# Side-chain substitutions in a minibinder against yitW

The target was the putative MIP18 family protein yitW from Acidimicrobiia.

Target sequence: MALTNDPIEAIYNALRQVYDPELGLDIVSMGLIYRLEAEGDRVKIDMTLTTPGCPVSETLPEMARLAAANALGPDGECRIDFQIVWDPPWCPDLIEPESLAALGL

Starting binder sequence: PNWSPAERAEFNRIMDEAQAEARRLSGGESYLPAMVGLWALARSLPSPEDAREAAEIFRELLLEGNPEILSSHDLVREEVRRRWEALQ

Modelled complex:
């Protein structure tokens, strides 16, 4: 059974509640979500990070994965294919312009 | 600024180098606010050569290691600007 647009929007809304603690922006506003697409009955999520190899910041991907899974309900973890990707490298240009403005940038 | 593709590529290379150095010098501590501060200042400067000067000042700030400055993108941006202007 293929997923509908409601699951994708539900996941986006959930991911906007996951904040980067260093800038105080949600991970969608930060430009960290490179792919969020239905694939049959699963959802493919590609997320990147701002600082490769920084062990202190490793909790953010797990928070994002759990938020996405919870957005799909009790069996959500079985329905997502979540991975960290590094290409293209993240840069501050990917931050949403309104969020840059809110930071005074 | 309205940089040519070559100027944009040089700017991006300069920022990539600065980020690699921040990662090396920060000892596992977060450097994201400091990098955003440098990036915001450097992208406002007239040329990639000016951005390289800003990146060199940024490296000095990293070596000084003041966590109150380095944890704030505003303070990094203002301090790099101030030192860069003093060199002009």
């Amino acid at each position: 059974m293929a997923l509908t647009n409601d699951p994708i929007e539900a996941i986006y809304n959930a991911l906007r509640q996951v904040y980067d603690p260093e800038l105080g922006l949600d991970i969608v506003s930060m430009g960290l979500i490179y792919r969020l697409e239905a694939e049959g009955d699963r959802v493919k999520i590609d997320m990147t990070l701002t600082t490769p190899g920084c062990p202190v910041s490793e909790t953010l991907p797990e928070m994002a994965r759990l938020a996405a899974a919870n957005a799909l309900g009790p069996d959500g973890e079985c329905r997502i294919d979540f991975q960290i990707v590094w290409d293209p490298p993240w840069c501050p240009d990917l931050i949403e312009p309104e969020s840059l403005a809110a930071l005074g940038l | 600024p309205n940089w040519s593709p070559a100027e944009r590529a040089e700017f991006n290379r300069i920022m990539d180098e600065a980020q690699a150095e921040a990662r090396r010098l920060s000892g596992g501590e977060s450097y994201l606010p400091a990098m955003v501060g440098l990036w915001a200042l450097a992208r406002s400067l007239p040329s990639p050569e000016d951005a390289r000067e800003a990146a060199e000042i940024f490296r000095e700030l990293l070596l000084e290691g003041n966590p109150e400055i380095l944890s704030s993108h505003d303070l990094v941006r203002e301090e790099v600007r101030r030192r860069w202007e003093a060199l002009q």

All structures were computed, and every effect on binding is a prediction drawn from them, not a measurement.

Candidate 1. The starting binder served as the first template, the best design so far. V36T placed a hydroxyl on a helix 2 side chain that had rested against target L23. The predicted result was a large regression, with no reliable binding pose. Since threonine is about the size of valine, the likely cause was polarity at a hydrophobic contact.

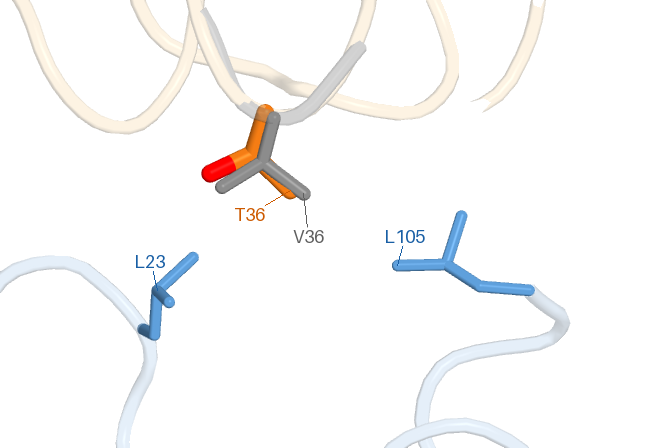
V36T laid onto the template's pose, with the old side chain gray, the new one orange, and target L23 and L105 blue. Here and below, any dashes link polar atoms that lie close in one sampled model; the description keeps to bonds found in a majority of the models.

Candidate 2. S30R lengthened a binder loop residue that had hydrogen-bonded to target E22. Predicted binding deteriorated sharply, and the binder could not be placed with confidence. Although arginine can pair with glutamate, it was probably too long to reproduce serine's close approach.

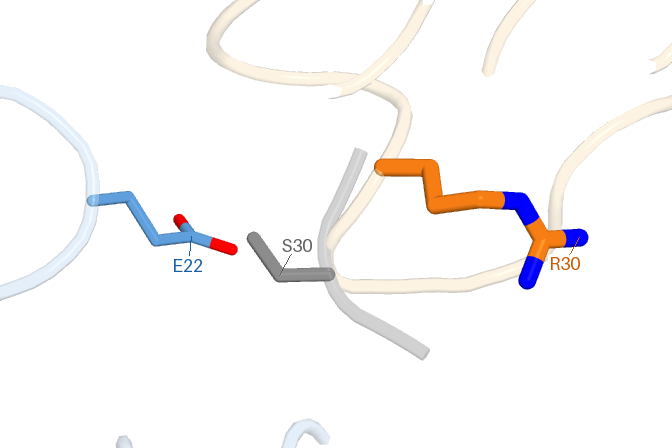
S30R beside target E22.

Candidate 3. S30N exchanged the same hydroxyl, the partner of target E22, for an amide. Per the model, this greatly impaired recognition and left the complex uncertain. The ability to form hydrogen bonds was apparently not enough without serine's size and geometry.

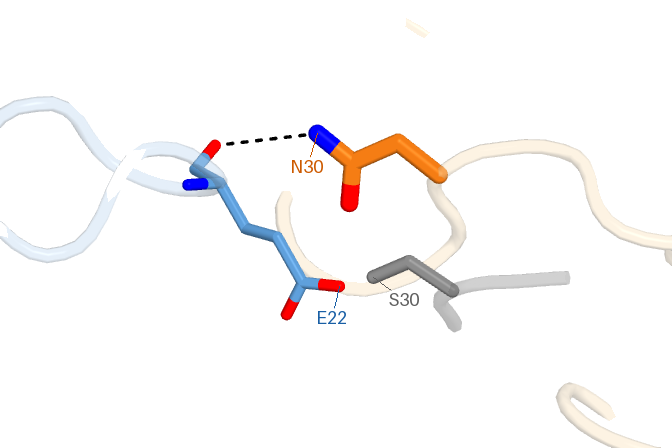
S30N beside target E22.

Candidate 4. L32F altered a helix 2 leucine that had nestled among target E22, L23, T50 and W90. The candidate was computed to fall far behind the template. No dependable pose emerged, which suggested that a site suited to branched leucine could not take a larger, flat ring.

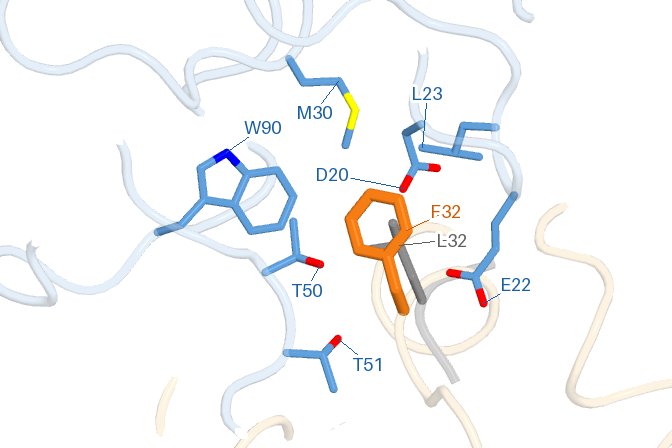
L32F among target D20, E22, L23, M30, T50, T51 and W90.

Candidate 5. M35F replaced a helix 2 methionine that had made no consistent contact with the target. Modelled binding improved, and this candidate became the template. F35 lay against target P92, probably benefiting from the favorable way aromatic rings pack with proline.

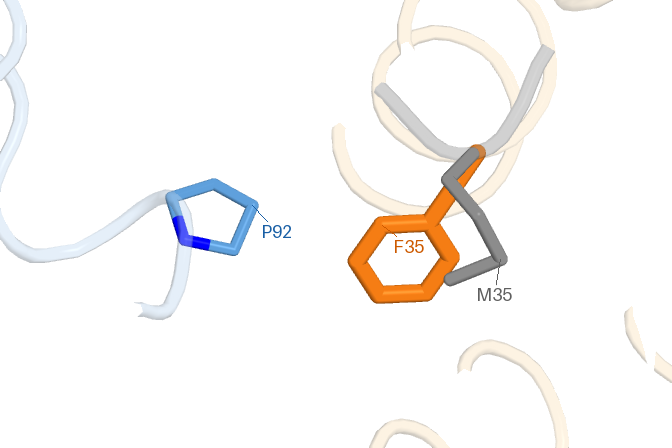
M35F beside target P92.

Candidate 6. A40E introduced an acid where a helix 2 alanine had touched target L105. The model indicated much poorer recognition than for the M35F template and gave no trustworthy pose. Glutamate presumably brought both excess bulk and an unpaired charge to a close, nonpolar contact.

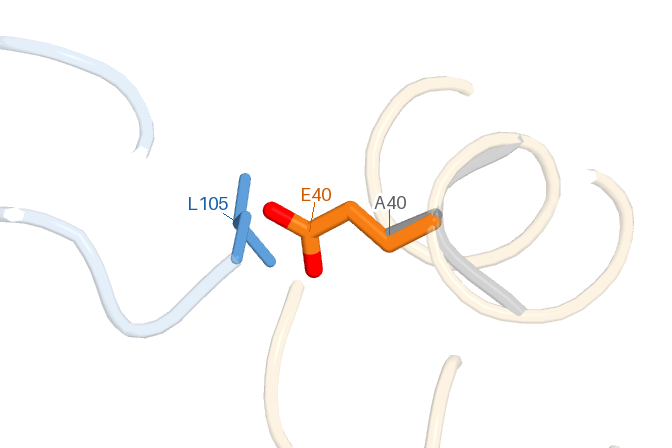
A40E superimposed on the template's pose near target L105.

Candidate 7. D16R reversed the charge of a helix 1 residue that had lacked a steady partner on the target. The prediction was an improvement, making D16R+M35F the template. R16 reached target P89. Elsewhere, binder R43 formed a salt bridge with target D93, while binder W39 gained a hydrogen bond to that aspartate and packing against target C91. Contacts of binder P33 with target E22 and of binder W39 with target L100 were lost. The benefit may have come from both arginine's reach and firmer pairing around target D93.

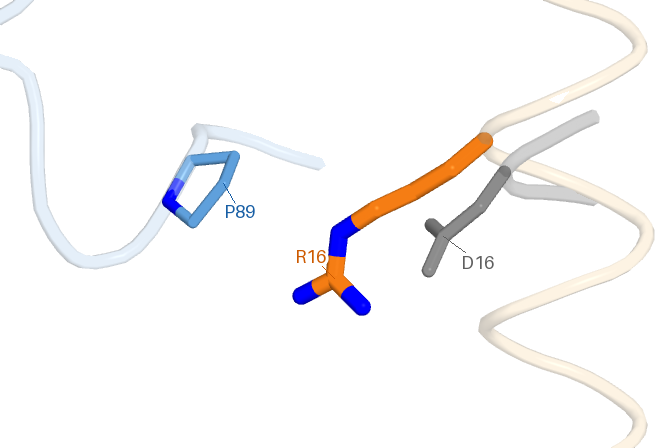
D16R beside target P89.

Candidate 8. W39V removed a helix 2 indole that had covered target C91, P92 and D93 and hydrogen-bonded to the last of these. Computed binding deteriorated severely. No credible complex was found, probably because valine could neither span that surface nor supply the hydrogen bond.

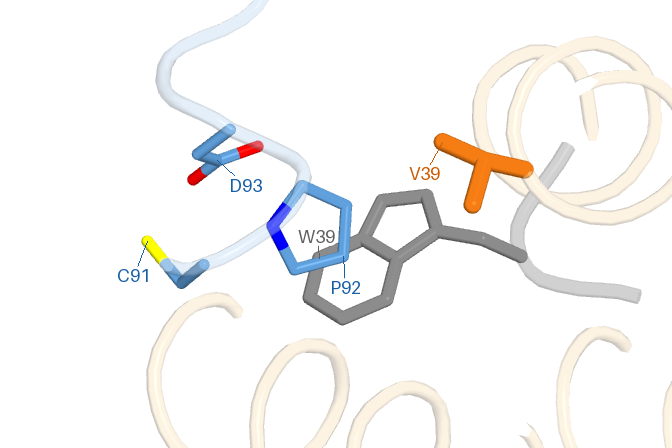
W39V facing target C91, P92 and D93.

Candidate 9. F35K put a flexible, positive side chain in place of the ring on target P92. Per the model, recognition was impaired. K35 hydrogen-bonded to target T51 instead, and the surrounding contacts shifted. Binder S30, P33 and W39 picked up target C54, E22 and L100, respectively. Meanwhile, binder Q19 lost its hydrogen bond to the backbone of target T50, and binder R23 and W39 parted from target T51 and C91, respectively. The new interactions apparently did not repay these losses and that of the aromatic packing.

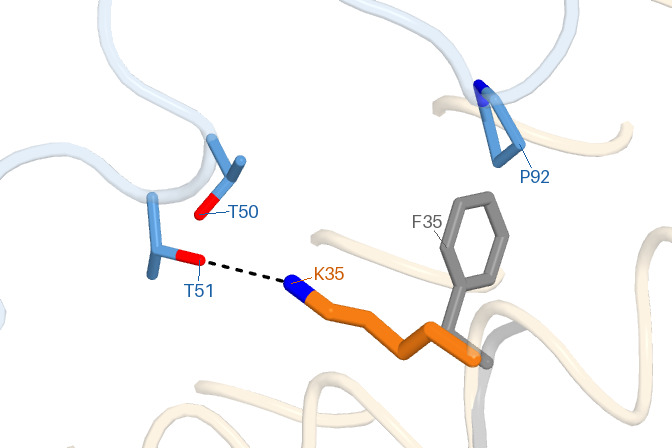
F35K with target T50, T51 and P92.

Candidate 10. F35D exchanged the same ring, the partner of target P92, for a short acid. This was a large predicted regression, and the binder's placement became uncertain. Aspartate offered little nonpolar surface to the proline and, lacking lysine's reach, may have been unable to find a polar partner.

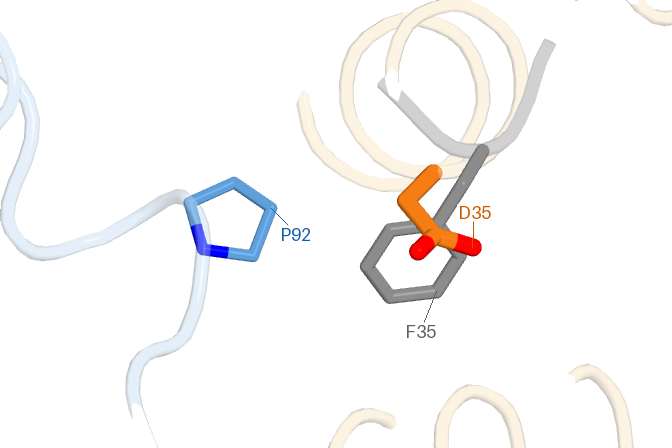
F35D beside target P92.

Candidate 11. W39A cut the side chain spanning target C91, P92 and D93 down to a methyl group. Expected binding fell far below that of the template, with no well-defined pose. As with valine, the likely explanation was the loss of a broad ring and its hydrogen bond.

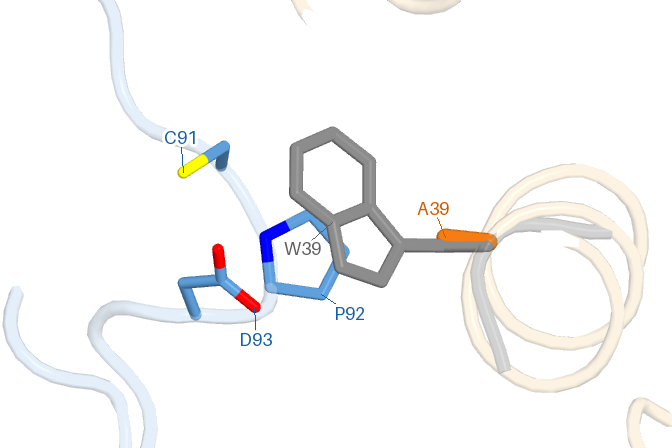
W39A laid onto the template's pose beside target C91, P92 and D93.

Candidate 12. S30F set an aromatic ring in the loop where serine had both touched and hydrogen-bonded to target E22. The model indicated poorer recognition. F30 only grazed the glutamate and had no hydroxyl to offer it, again suggesting a preference for a small polar residue. The contacts did not explain why phenylalanine cost less than arginine or asparagine had on an earlier template.

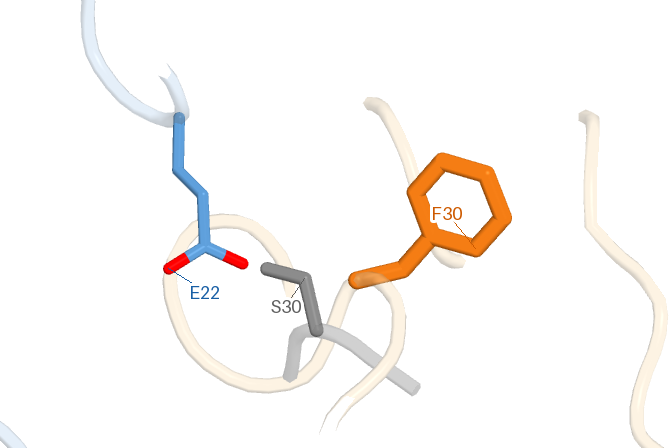
S30F beside target E22.

Candidate 13. R43Q neutralized the helix 2 residue that had formed a salt bridge with target D93. The computed outcome was a steep regression from the template. No pose could be assigned reliably, consistent with a need for charge pairing that the shorter, neutral glutamine could not meet.

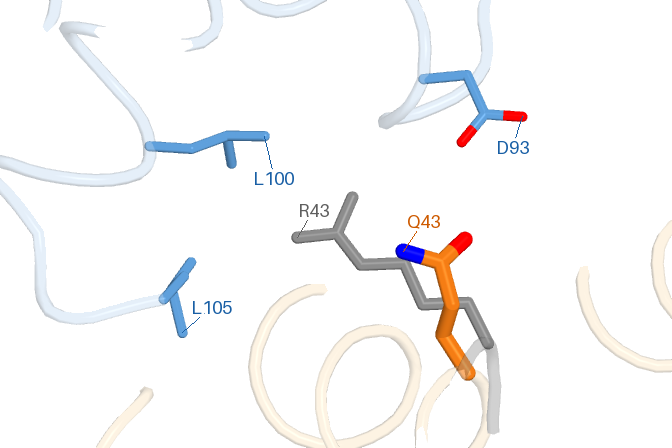
R43Q with target D93, L100 and L105.

Candidate 14. H73F changed a helix 5 histidine that had lain against target L103 and L105 and hydrogen-bonded to the L103 backbone. Predicted binding held about steady, and the template was retained. F73 touched target L23 and L103, giving up the hydrogen bond and the L105 contact. The new hydrophobic packing seemed roughly to offset those losses.

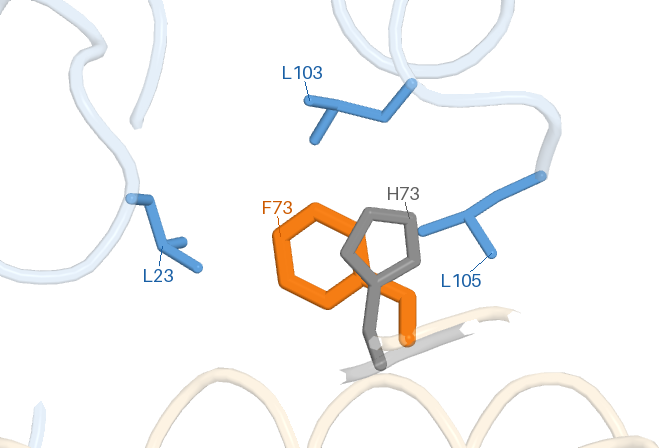
H73F among target L23, L103 and L105.

Candidate 15. W39Y placed a phenol where the indole had met target C91, P92 and D93. Per the model, recognition was essentially unchanged, and the template kept its tryptophan. Y39 preserved the same packing and the hydrogen bond to target D93. Set beside valine and alanine, this suggested that the position needed an aromatic ring bearing a hydrogen-bond donor, although the two properties were not tested separately.

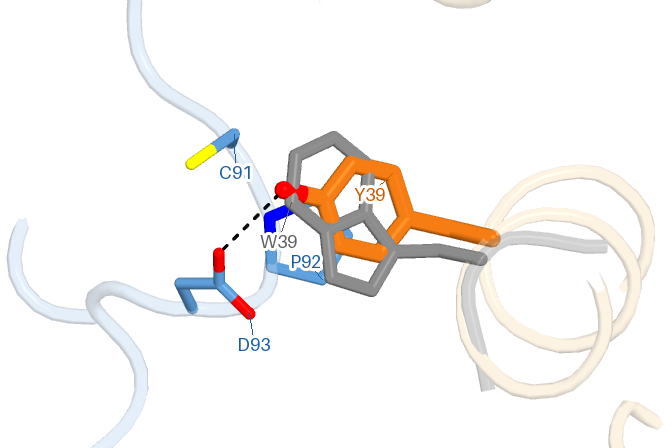
W39Y facing target C91, P92 and D93.

Candidate 16. L32P put proline early in helix 2, where leucine had contacted target E22, L23, T50 and W90. A large regression was predicted, without a convincing pose. Proline probably left the site underfilled and may have altered the local backbone. Together with L32F, it pointed to a close requirement for leucine's shape.

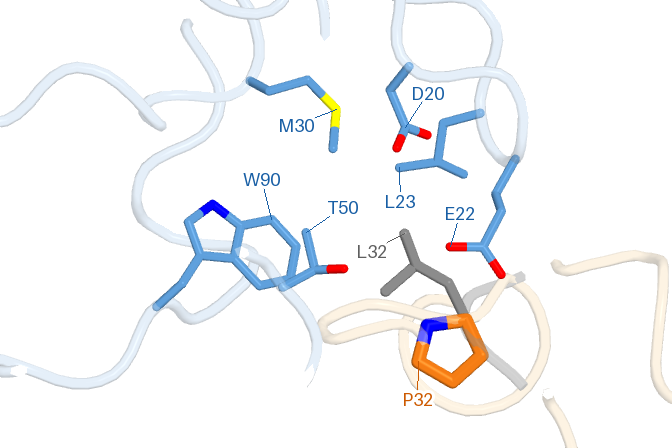
L32P superimposed on the template's pose among target D20, E22, L23, M30, T50 and W90.

Candidate 17. H73P put proline in helix 5, replacing the histidine that had touched target L103 and L105 and bonded to the L103 backbone. Modelled binding improved greatly, and the substitution was kept. P73 remained against both leucines without the hydrogen bond. Binder R23, P33 and D74 gained contacts with target C54, L23 and G104, respectively, while binder R16 lost target P89. Because phenylalanine had brought no gain, hydrophobicity alone was an unlikely explanation. The compact, rigid proline may instead have let the binder settle more closely across the site.

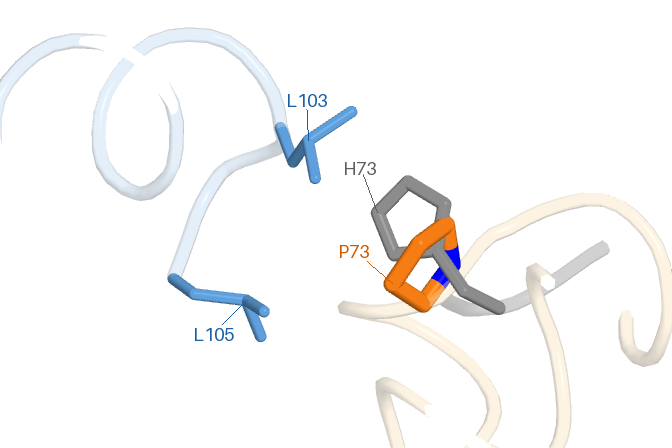
H73P beside target L103 and L105.

The best design overall was D16R+M35F+H73P, which had a confidently modelled interface and was predicted to bind far better than the starting binder.

Final binder sequence: PNWSPAERAEFNRIMREAQAEARRLSGGESYLPAFVGLWALARSLPSPEDAREAAEIFRELLLEGNPEILSSPDLVREEVRRRWEALQ

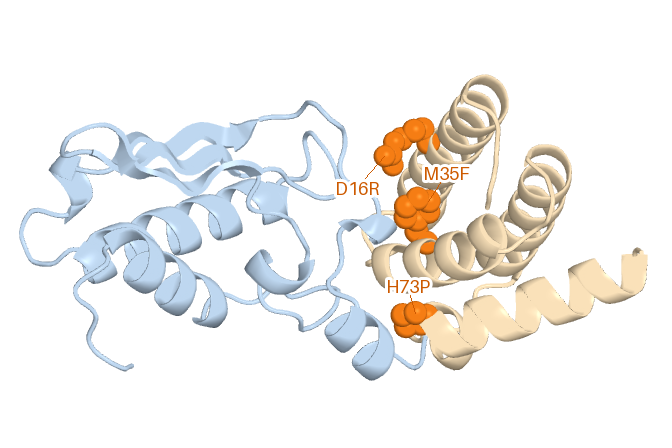
The final complex, with the target pale blue, the binder pale orange, and the side chains of D16R+M35F+H73P as orange spheres.

The predictions favored an interface centered on binder helix 2, with closely fitted nonpolar side chains: leucine at 32 among target E22, L23, T50 and W90, valine at 36 against target L23, P92 and I95, and alanine at 40 against target L105. The target's C91–D93 stretch was best served by phenylalanine at binder position 35, tryptophan or tyrosine at 39, and arginine at 43 to pair with the aspartate.

Around that core, the predictions favored serine at binder position 30 beside target E22 and proline at 73 against target L103 and L105. Arginine was preferred to aspartate at 16, although its direct contact did not persist. Binder Q19, Y31 and R77 supplied hydrogen bonds to the target's T50 backbone, T51 and G104 backbone, respectively, but were never varied. The changes to avoid, as modelled, were a larger residue at 30, a different shape at 32, charge at 35 or 40, polarity at 36, a small aliphatic residue at 39, and loss of the positive charge at 43.